Minibinder substitutions against an MCBG-like protein

The target is an MCBG-like protein from Bacteroidota.

Target sequence, possibly a single domain: MENLINIDVVFEKLSLFNQTLRNREFDGCIFRNCDFSGSDLSNNTFTDCEFHNCNLGMAKLRETGLKTVSFTSCKLIGVRFDETEEFLFSVSFDNSILDYACFENKKMPKTTFSYCSLRETIFIGANLTDSDFDHCNLEGAIFNETELKECDFTTAYNFAIDPEFNPMKKAKFSTEALPSLLTKYDIKII

Starting binder: GITLSKLDDKQRRFVENQKVILAPYIAEALEDLESGELDEEETRAKIRSGIEKFLNQLEIVAEQAQ

Modelled complex:
């Protein structure tokens, strides 16, 4: 990749498997069917970018800016979003696998997760105010001191969230999932 | 110098967007000063860094337009 600044470029079937790409800017770019697994993508900036059918499993994003970036049908297993640049962080995920990813302490209000796998995903200390977990699997996902005000969990499943440690004013839950807020009391619900 | 007249429409849009981002970047630095997170010298350095990044982006885009 020759240019340091890439504007409105479509990258198709690019492979950076276990390779390093740093100090690049991507503005309005689309990545389709790319393999970034195990890559070091630190110190880049992605603004108004879309990733489609990409593998970013175990990719390193230390100090990389993600400013209005969408991921559709992507593998993001083990990605540490907590290490990304804080300034203007904004992402969305659709039909993607984020198992073991980390969003610790991220300011990410109004974030949409739709049809995602979020198994063992870490949200400790994150601000997710007004976010949606539409048809998401949250098995083992960790919420602790997580701001969940106005979040929509009505179609989410397999979660266990303690209301005493996670502010959730006006959050939405299905009636069937209400027992998932009471797990710590070890009560029997018939 | 930087020759901005040679930029195409998408390059001009990129430059304008980077200019727009400077305002909230500077605002964040000033909030950090007010809260005590940064002192005056650190704040000045952070703002200078943002401006220098913008100027470098202009230079790179202008060279790519040649």
């Amino acid at each position: 990749m020759e240019n340091l600044i890439n504007i409105d470029v479509v990258f198709e079937k690019l492979s950076l498997f276990n390779q390093t790409l740093r100090n690049r800017e991507f503005d309005g770019c689309i990545f389709r069917n790319c393999d970034f697994s195990g890559s070091d993508l630190s110190n880049n900036t992605f603004t108004d970018c879309e990733f489609h059918n990409c593998n970013l499993g175990m990719a390193k994003l230390r100090e990389t800016g993600l400013k209005t970036v969408s991921f559709t049908s992507c593998k993001l297993i083990g990605v540490r979003f907590d290490e990304t640049e804080e300034f203007l962080f904004s992402v969305s995920f659709d039909n993607s696998i984020l198992d073991y990813a980390c969003f610790e302490n991220k300011k990410m209000p109004k974030t949409t997760f739709s049809y995602c796998s979020l198994r063992e995903t870490i949200f400790i200390g994150a601000n997710l105010t007004d976010s949606d977990f539409d048809h998401c699997n949250l098995e083992g996902a960790i919420f602790n001191e997580t701001e969940l005000k106005e979040c929509d969990f009505t179609t989410a499943y397999n979660f266990a969230i303690d209301p005493e440690f996670n502010p959730m004013k006006k959050a939405k839950f299905s009636t069937e999932a209400l027992p998932s807020l009471l797990t710590k009391y070890d009560i029997k619900i018939i | 110098g930087i020759t901005l007249s040679k930029l195409d429409d998408k390059q001009r849009r990129f430059v304008e967007n980077q200019k727009v981002i400077l305002a909230p970047y500077i605002a964040e630095a000033l909030e950090d000063l007010e809260s005590g997170e940064l002192d005056e010298e650190e704040t000045r350095a952070k703002i200078r860094s943002g401006i220098e990044k913008f100027l470098n982006q202009l230079e790179i885009v202008a060279e790519q337009a040649q």

All structures and binding outcomes here are computational predictions, and none has been measured.

1. N17K, in the binder's first helix, gives far higher predicted affinity. The asparagine has no lasting contact, whereas lysine lies against target D27 and forms salt bridges with D27 and D48. A long, positive side chain probably suits this acidic patch in both reach and charge. This variant becomes the parent, the best design so far, on which the next round builds.

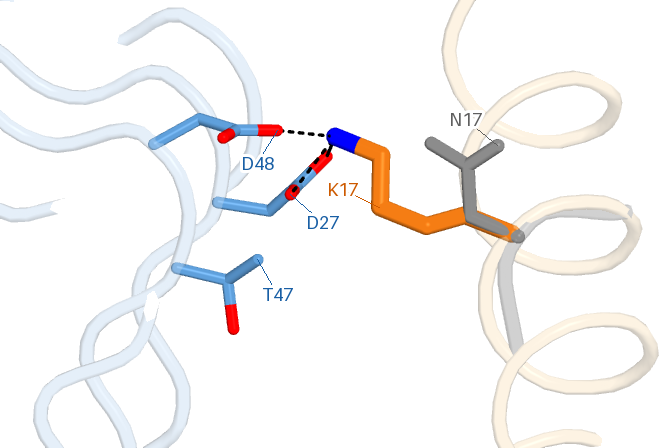
Binder N17K with target D27, T47 and D48, showing the old side chain in gray, the new one in orange and target residues in blue. Throughout, dashed lines are the polar contacts of just the one model drawn; the text counts only contacts that most of the models share.

2. K10I, also in helix 1, gives far lower predicted affinity than the parent. Lysine rests on target I7 and hydrogen-bonds to its backbone, a bond that an isoleucine side chain cannot make. That loss may be responsible, but the variant cannot be placed reliably on the target, so its contacts are unknown. K10 stays.

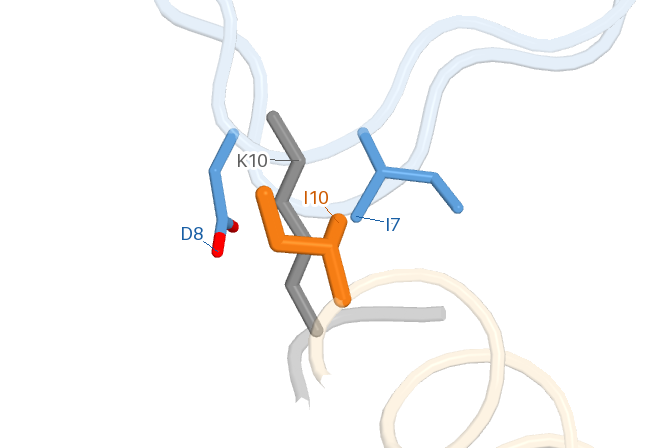
Binder K10I with target I7 and D8.

3. With Q57R in helix 2, predicted affinity is essentially unchanged. Both side chains touch target I5 and E25, and arginine turns the hydrogen bond to E25 into a salt bridge. Elsewhere, binder K53 no longer sits near the like charge of target K67, while binder V61 loses contact with target I5. These gains and losses may cancel, and the parent is kept.

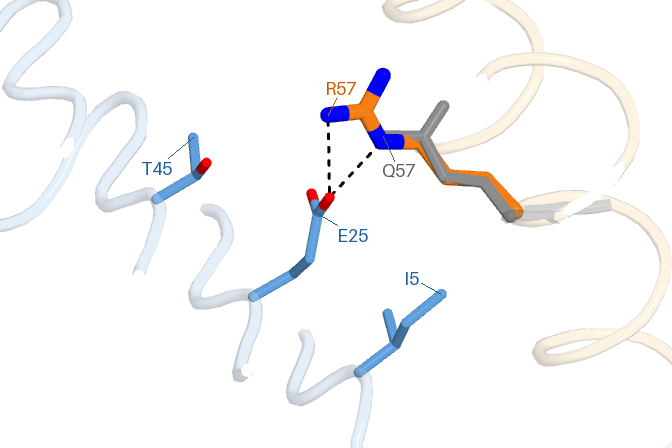
Binder Q57R with target I5, E25 and T45.

4. This round combines T3D in a loop, I21F in helix 1 and Q57K in helix 2, and predicted affinity is higher. Binder position 3 makes no regular contact either way. The larger F21 keeps isoleucine's hydrophobic contacts with target F87 and L88 and also reaches T47. K57 forms a salt bridge with target E25 but leaves I5, and binder K53 and V61 change as in round 3. Either the ring or the charge could help, but neither is isolated. All three substitutions enter the parent.

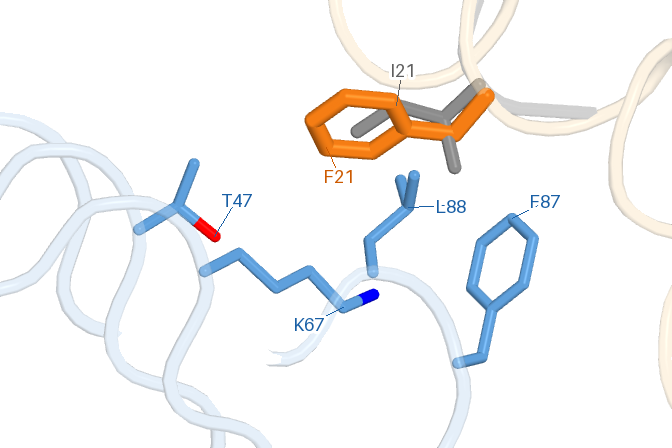
Binder I21F with target T47, K67, F87 and L88.

5. Predicted affinity is lower with K57I in helix 2. Isoleucine still touches target E25 but cannot pair with its charge, and a new hydrogen bond from binder K53 to target T45 does not make up the difference. The carboxylate seems to prefer a polar partner, which glutamine, arginine and lysine all provide. The parent keeps K57.

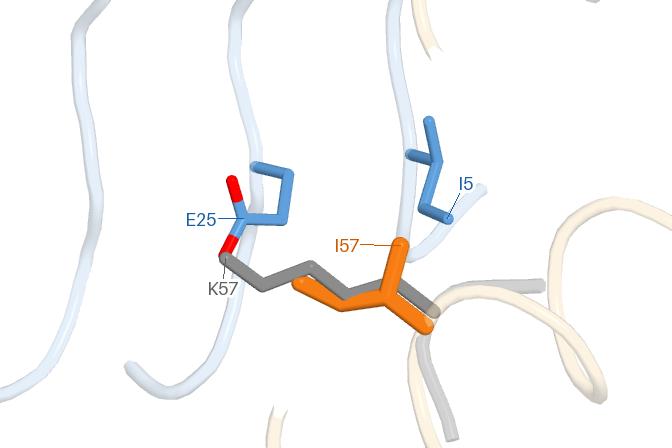
Binder K57I with target I5 and E25.

6. F14V, in helix 1, lowers predicted affinity sharply. Phenylalanine spans target strand residues I5, I7 and D27, while the shorter valine misses I5. Binder K10 also loses its backbone hydrogen bond, and K17 no longer lies against target D27, although binder V61 regains target I5. The ring may both cover this surface and help seat its neighbours, and it is retained.

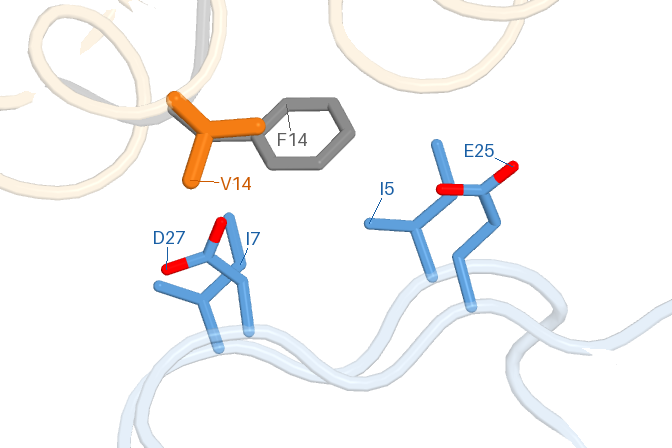
Binder F14V with target I5, I7, E25 and D27.

7. P24L, further along helix 1, raises predicted affinity. Proline touches only target F87, whereas leucine reaches both F87 and L88. Better coverage of this hydrophobic loop is a likely reason, and removing a proline may also steady the helix. L24 joins the parent.

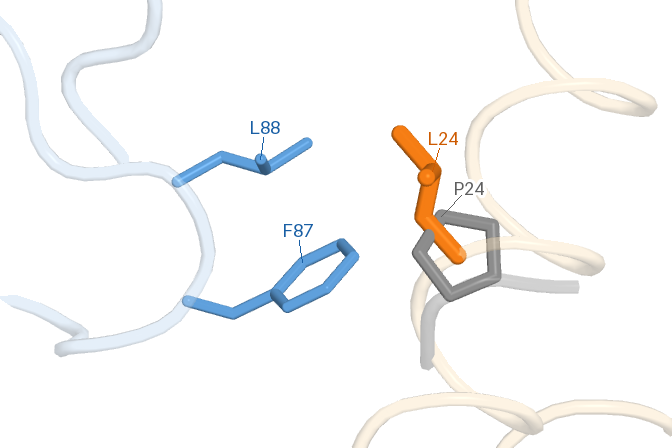
Binder P24L with target F87 and L88.

8. K10R in helix 1 leaves predicted affinity about level. Arginine preserves the hydrogen bond to the backbone of target I7, while leaning on D8 instead of I7. Together with round 2, this suggests that the position needs a long hydrogen-bond donor, perhaps a positive one. The parent stays as it is.

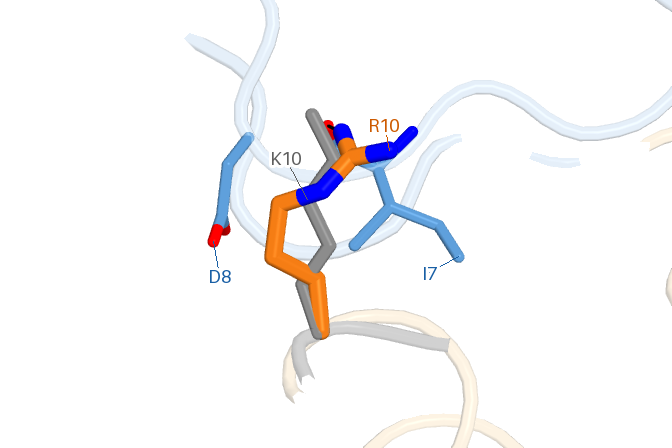
Binder K10R with target I7 and D8.

9. Predicted affinity hardly moves with D32Q in helix 1. Neither side chain makes sustained contact with the target, so removing the charge probably matters little to the interface. The substitution is not carried forward.

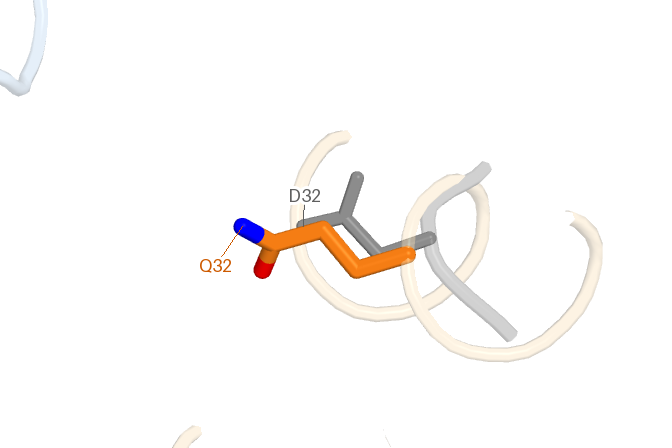
Binder D32Q, with no target residue near enough to draw.

10. Together, F14H and K17H in helix 1 and Q64Y in helix 2 give much lower predicted affinity. H14 keeps phenylalanine's contacts with target I5, I7, E25 and D27 and adds hydrogen bonds to both acids, while binder Q18 gains one to E25. However, H17, shorter than lysine and mostly neutral, only grazes target D27 and D48. Y64 touches target N3 and I5 and keeps the hydrogen bond to the L4 backbone, but loses the one to I5. The missing salt bridges at position 17 are a plausible cause, though the three effects cannot be separated. None is kept.

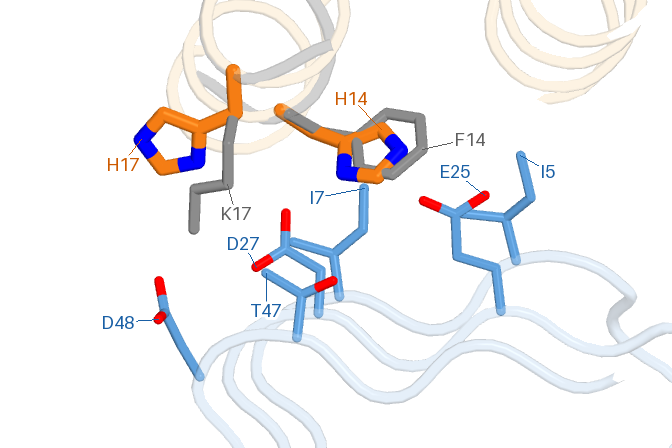
Binder F14H and K17H with target I5, I7, E25, D27, T47 and D48.

11. With F14S in helix 1, predicted affinity is far lower. Serine touches target I7 and hydrogen-bonds to D27 but falls short of I5 and E25. Added contacts from binder K10 to target D8 and binder V61 to target I5 apparently cannot replace the ring's broad surface. The parent is unchanged.

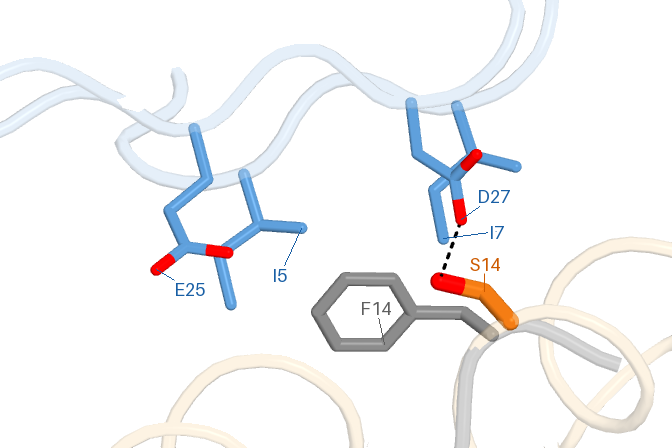
Binder F14S with target I5, I7, E25 and D27.

12. F14N, at the same position, gives much lower predicted affinity than the parent. Like serine, asparagine contacts target I7 and hydrogen-bonds to D27, leaving I5 and E25, while binder V61 picks up I5. Since nonpolar valine also fares badly, the common problem is probably the loss of a large side chain that reaches across these strands. F14 stays.

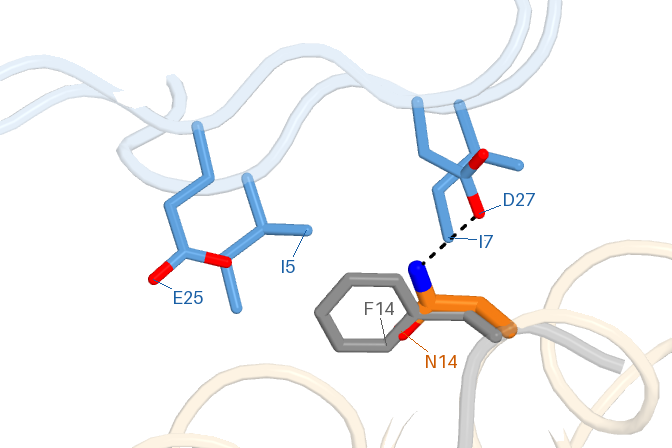
Binder F14N with target I5, I7, E25 and D27.

13. K19L, in helix 1, makes no clear difference to predicted affinity. Neither residue engages the target consistently. Binder R13 gains a salt bridge to target D27 with no evident benefit, and the parent keeps K19.

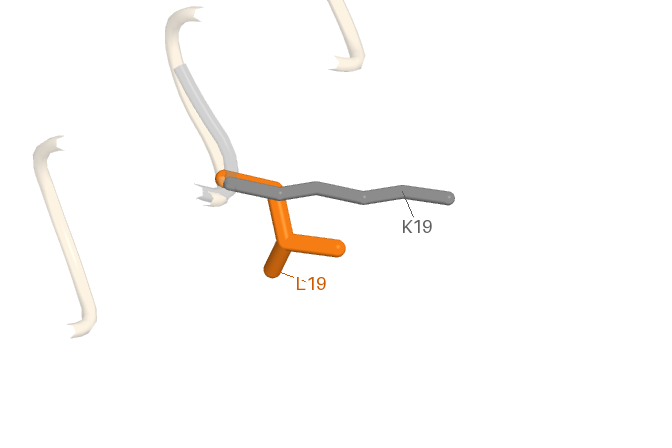
Binder K19L, with no target residue close enough to show.

14. Predicted affinity is lower after K17Y in helix 1. Tyrosine only brushes target D27 and D48, where lysine forms salt bridges, and a new pairing of binder R13 with D27 does not compensate. With the asparagine and histidine variants, this points to positive charge, more than bulk, as what the site needs. K17 remains.

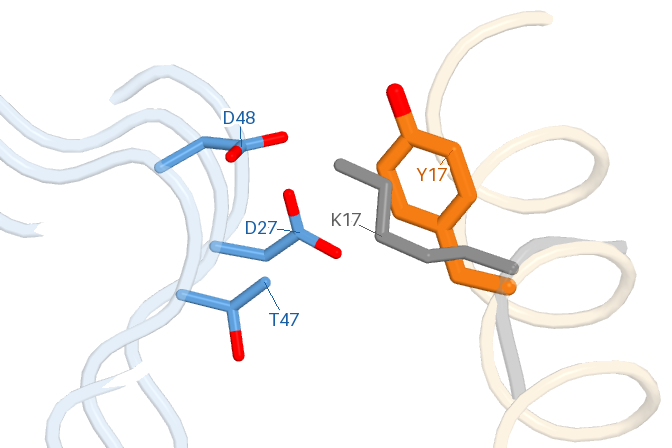
Binder K17Y with target D27, T47 and D48.

15. Combining R13Y and Y25I in helix 1 with I60Y in helix 2 makes predicted affinity far lower. The binder shifts on the target, and position 13 loses its salt bridge to target D8. Position 25 moves from target F87 to I7, and position 60 from target L4 and I5 to L88. Binder Q64 also lets go of target N3 and the backbone of L4 and I5. The rearrangement probably explains the drop, but it cannot be pinned on one substitution. The parent stands.

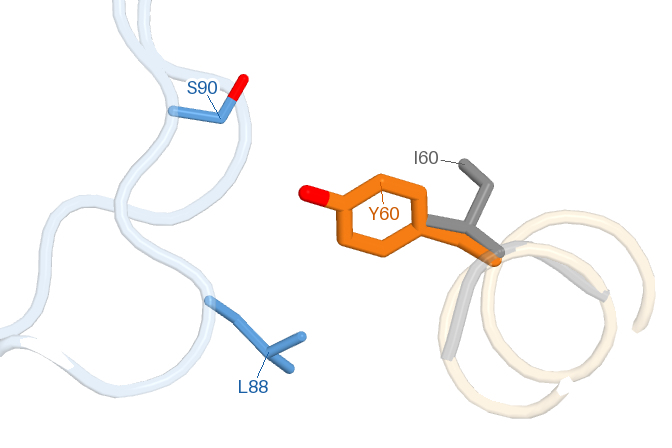
Binder I60Y with target L88 and S90, the old binder overlaid on the new pose.

16. R13N, in helix 1, leaves predicted affinity about the same. The salt bridge to target D8 disappears, and asparagine makes no stable contact in its place. That bridge therefore looks dispensable, and its loss alone is unlikely to explain round 15. The parent retains R13.

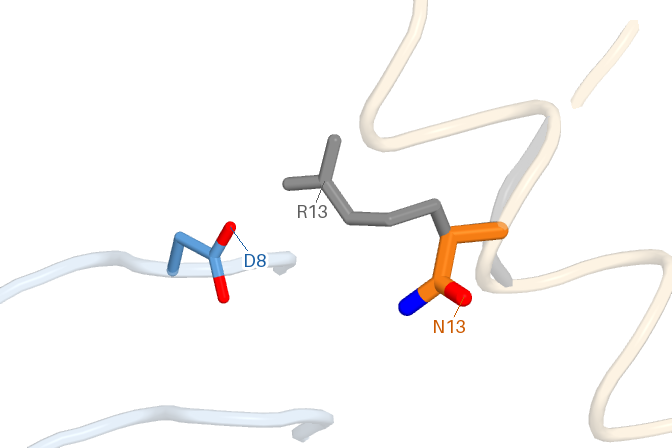
Binder R13N with target D8.

17. F21A and E28P in helix 1, with I60V in helix 2, give lower predicted affinity. In the parent, F21 lies against target T47, K67 and L88, whereas alanine scarcely reaches F87. P28 loses glutamate's marginal contact with target F87 and could distort the helix, while V60 still meets target L4 and I5. Lost ring contacts and helix strain are both plausible causes, but neither is tested alone. The set is not adopted.

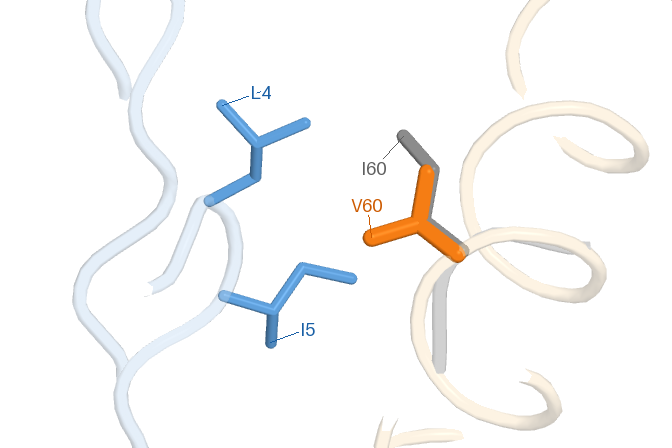
Binder I60V with target L4 and I5.

The best design overall is the parent from round 7, carrying T3D, N17K, I21F, P24L and Q57K. Its predicted affinity is far higher than that of the start, and its interface is modelled with confidence.

Final binder: GIDLSKLDDKQRRFVEKQKVFLALYIAEALEDLESGELDEEETRAKIRSGIEKFLNKLEIVAEQAQ

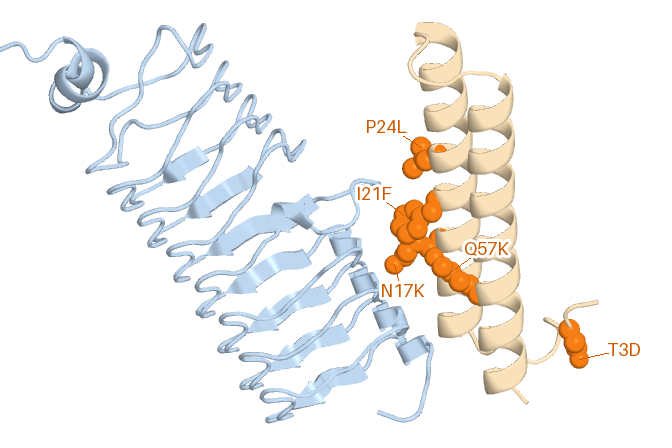
The whole final complex, with the target in pale blue, the binder in pale orange and side chains that differ from the start as orange spheres.

For this target, the predictions favor an interface built around binder positions 10, 14 and 17 on one face of helix 1. Position 10 suits lysine or arginine, bonding to the backbone of target I7. Position 14 suits phenylalanine, lying across target I5, I7, E25 and D27, and position 17 suits lysine, paired with target D27 and D48.

Further along, the predictions favor leucine over proline at binder position 24, against target F87 and L88. Phenylalanine at 21 also appears useful, though it is only tested alongside other substitutions. On helix 2, position 57 suits a polar or positive partner for target E25. Binder Y25 touches target F87, and binder I60 and Q64 hold the target's N-terminal segment, but their individual importance is unresolved.

The predictions argue against small side chains at binder position 14, uncharged ones at 17, and isoleucine at 10 or 57. The single substitutions at 13, 19 and 32 make little difference, so a modelled salt bridge such as that of R13 is not by itself proof that a residue matters.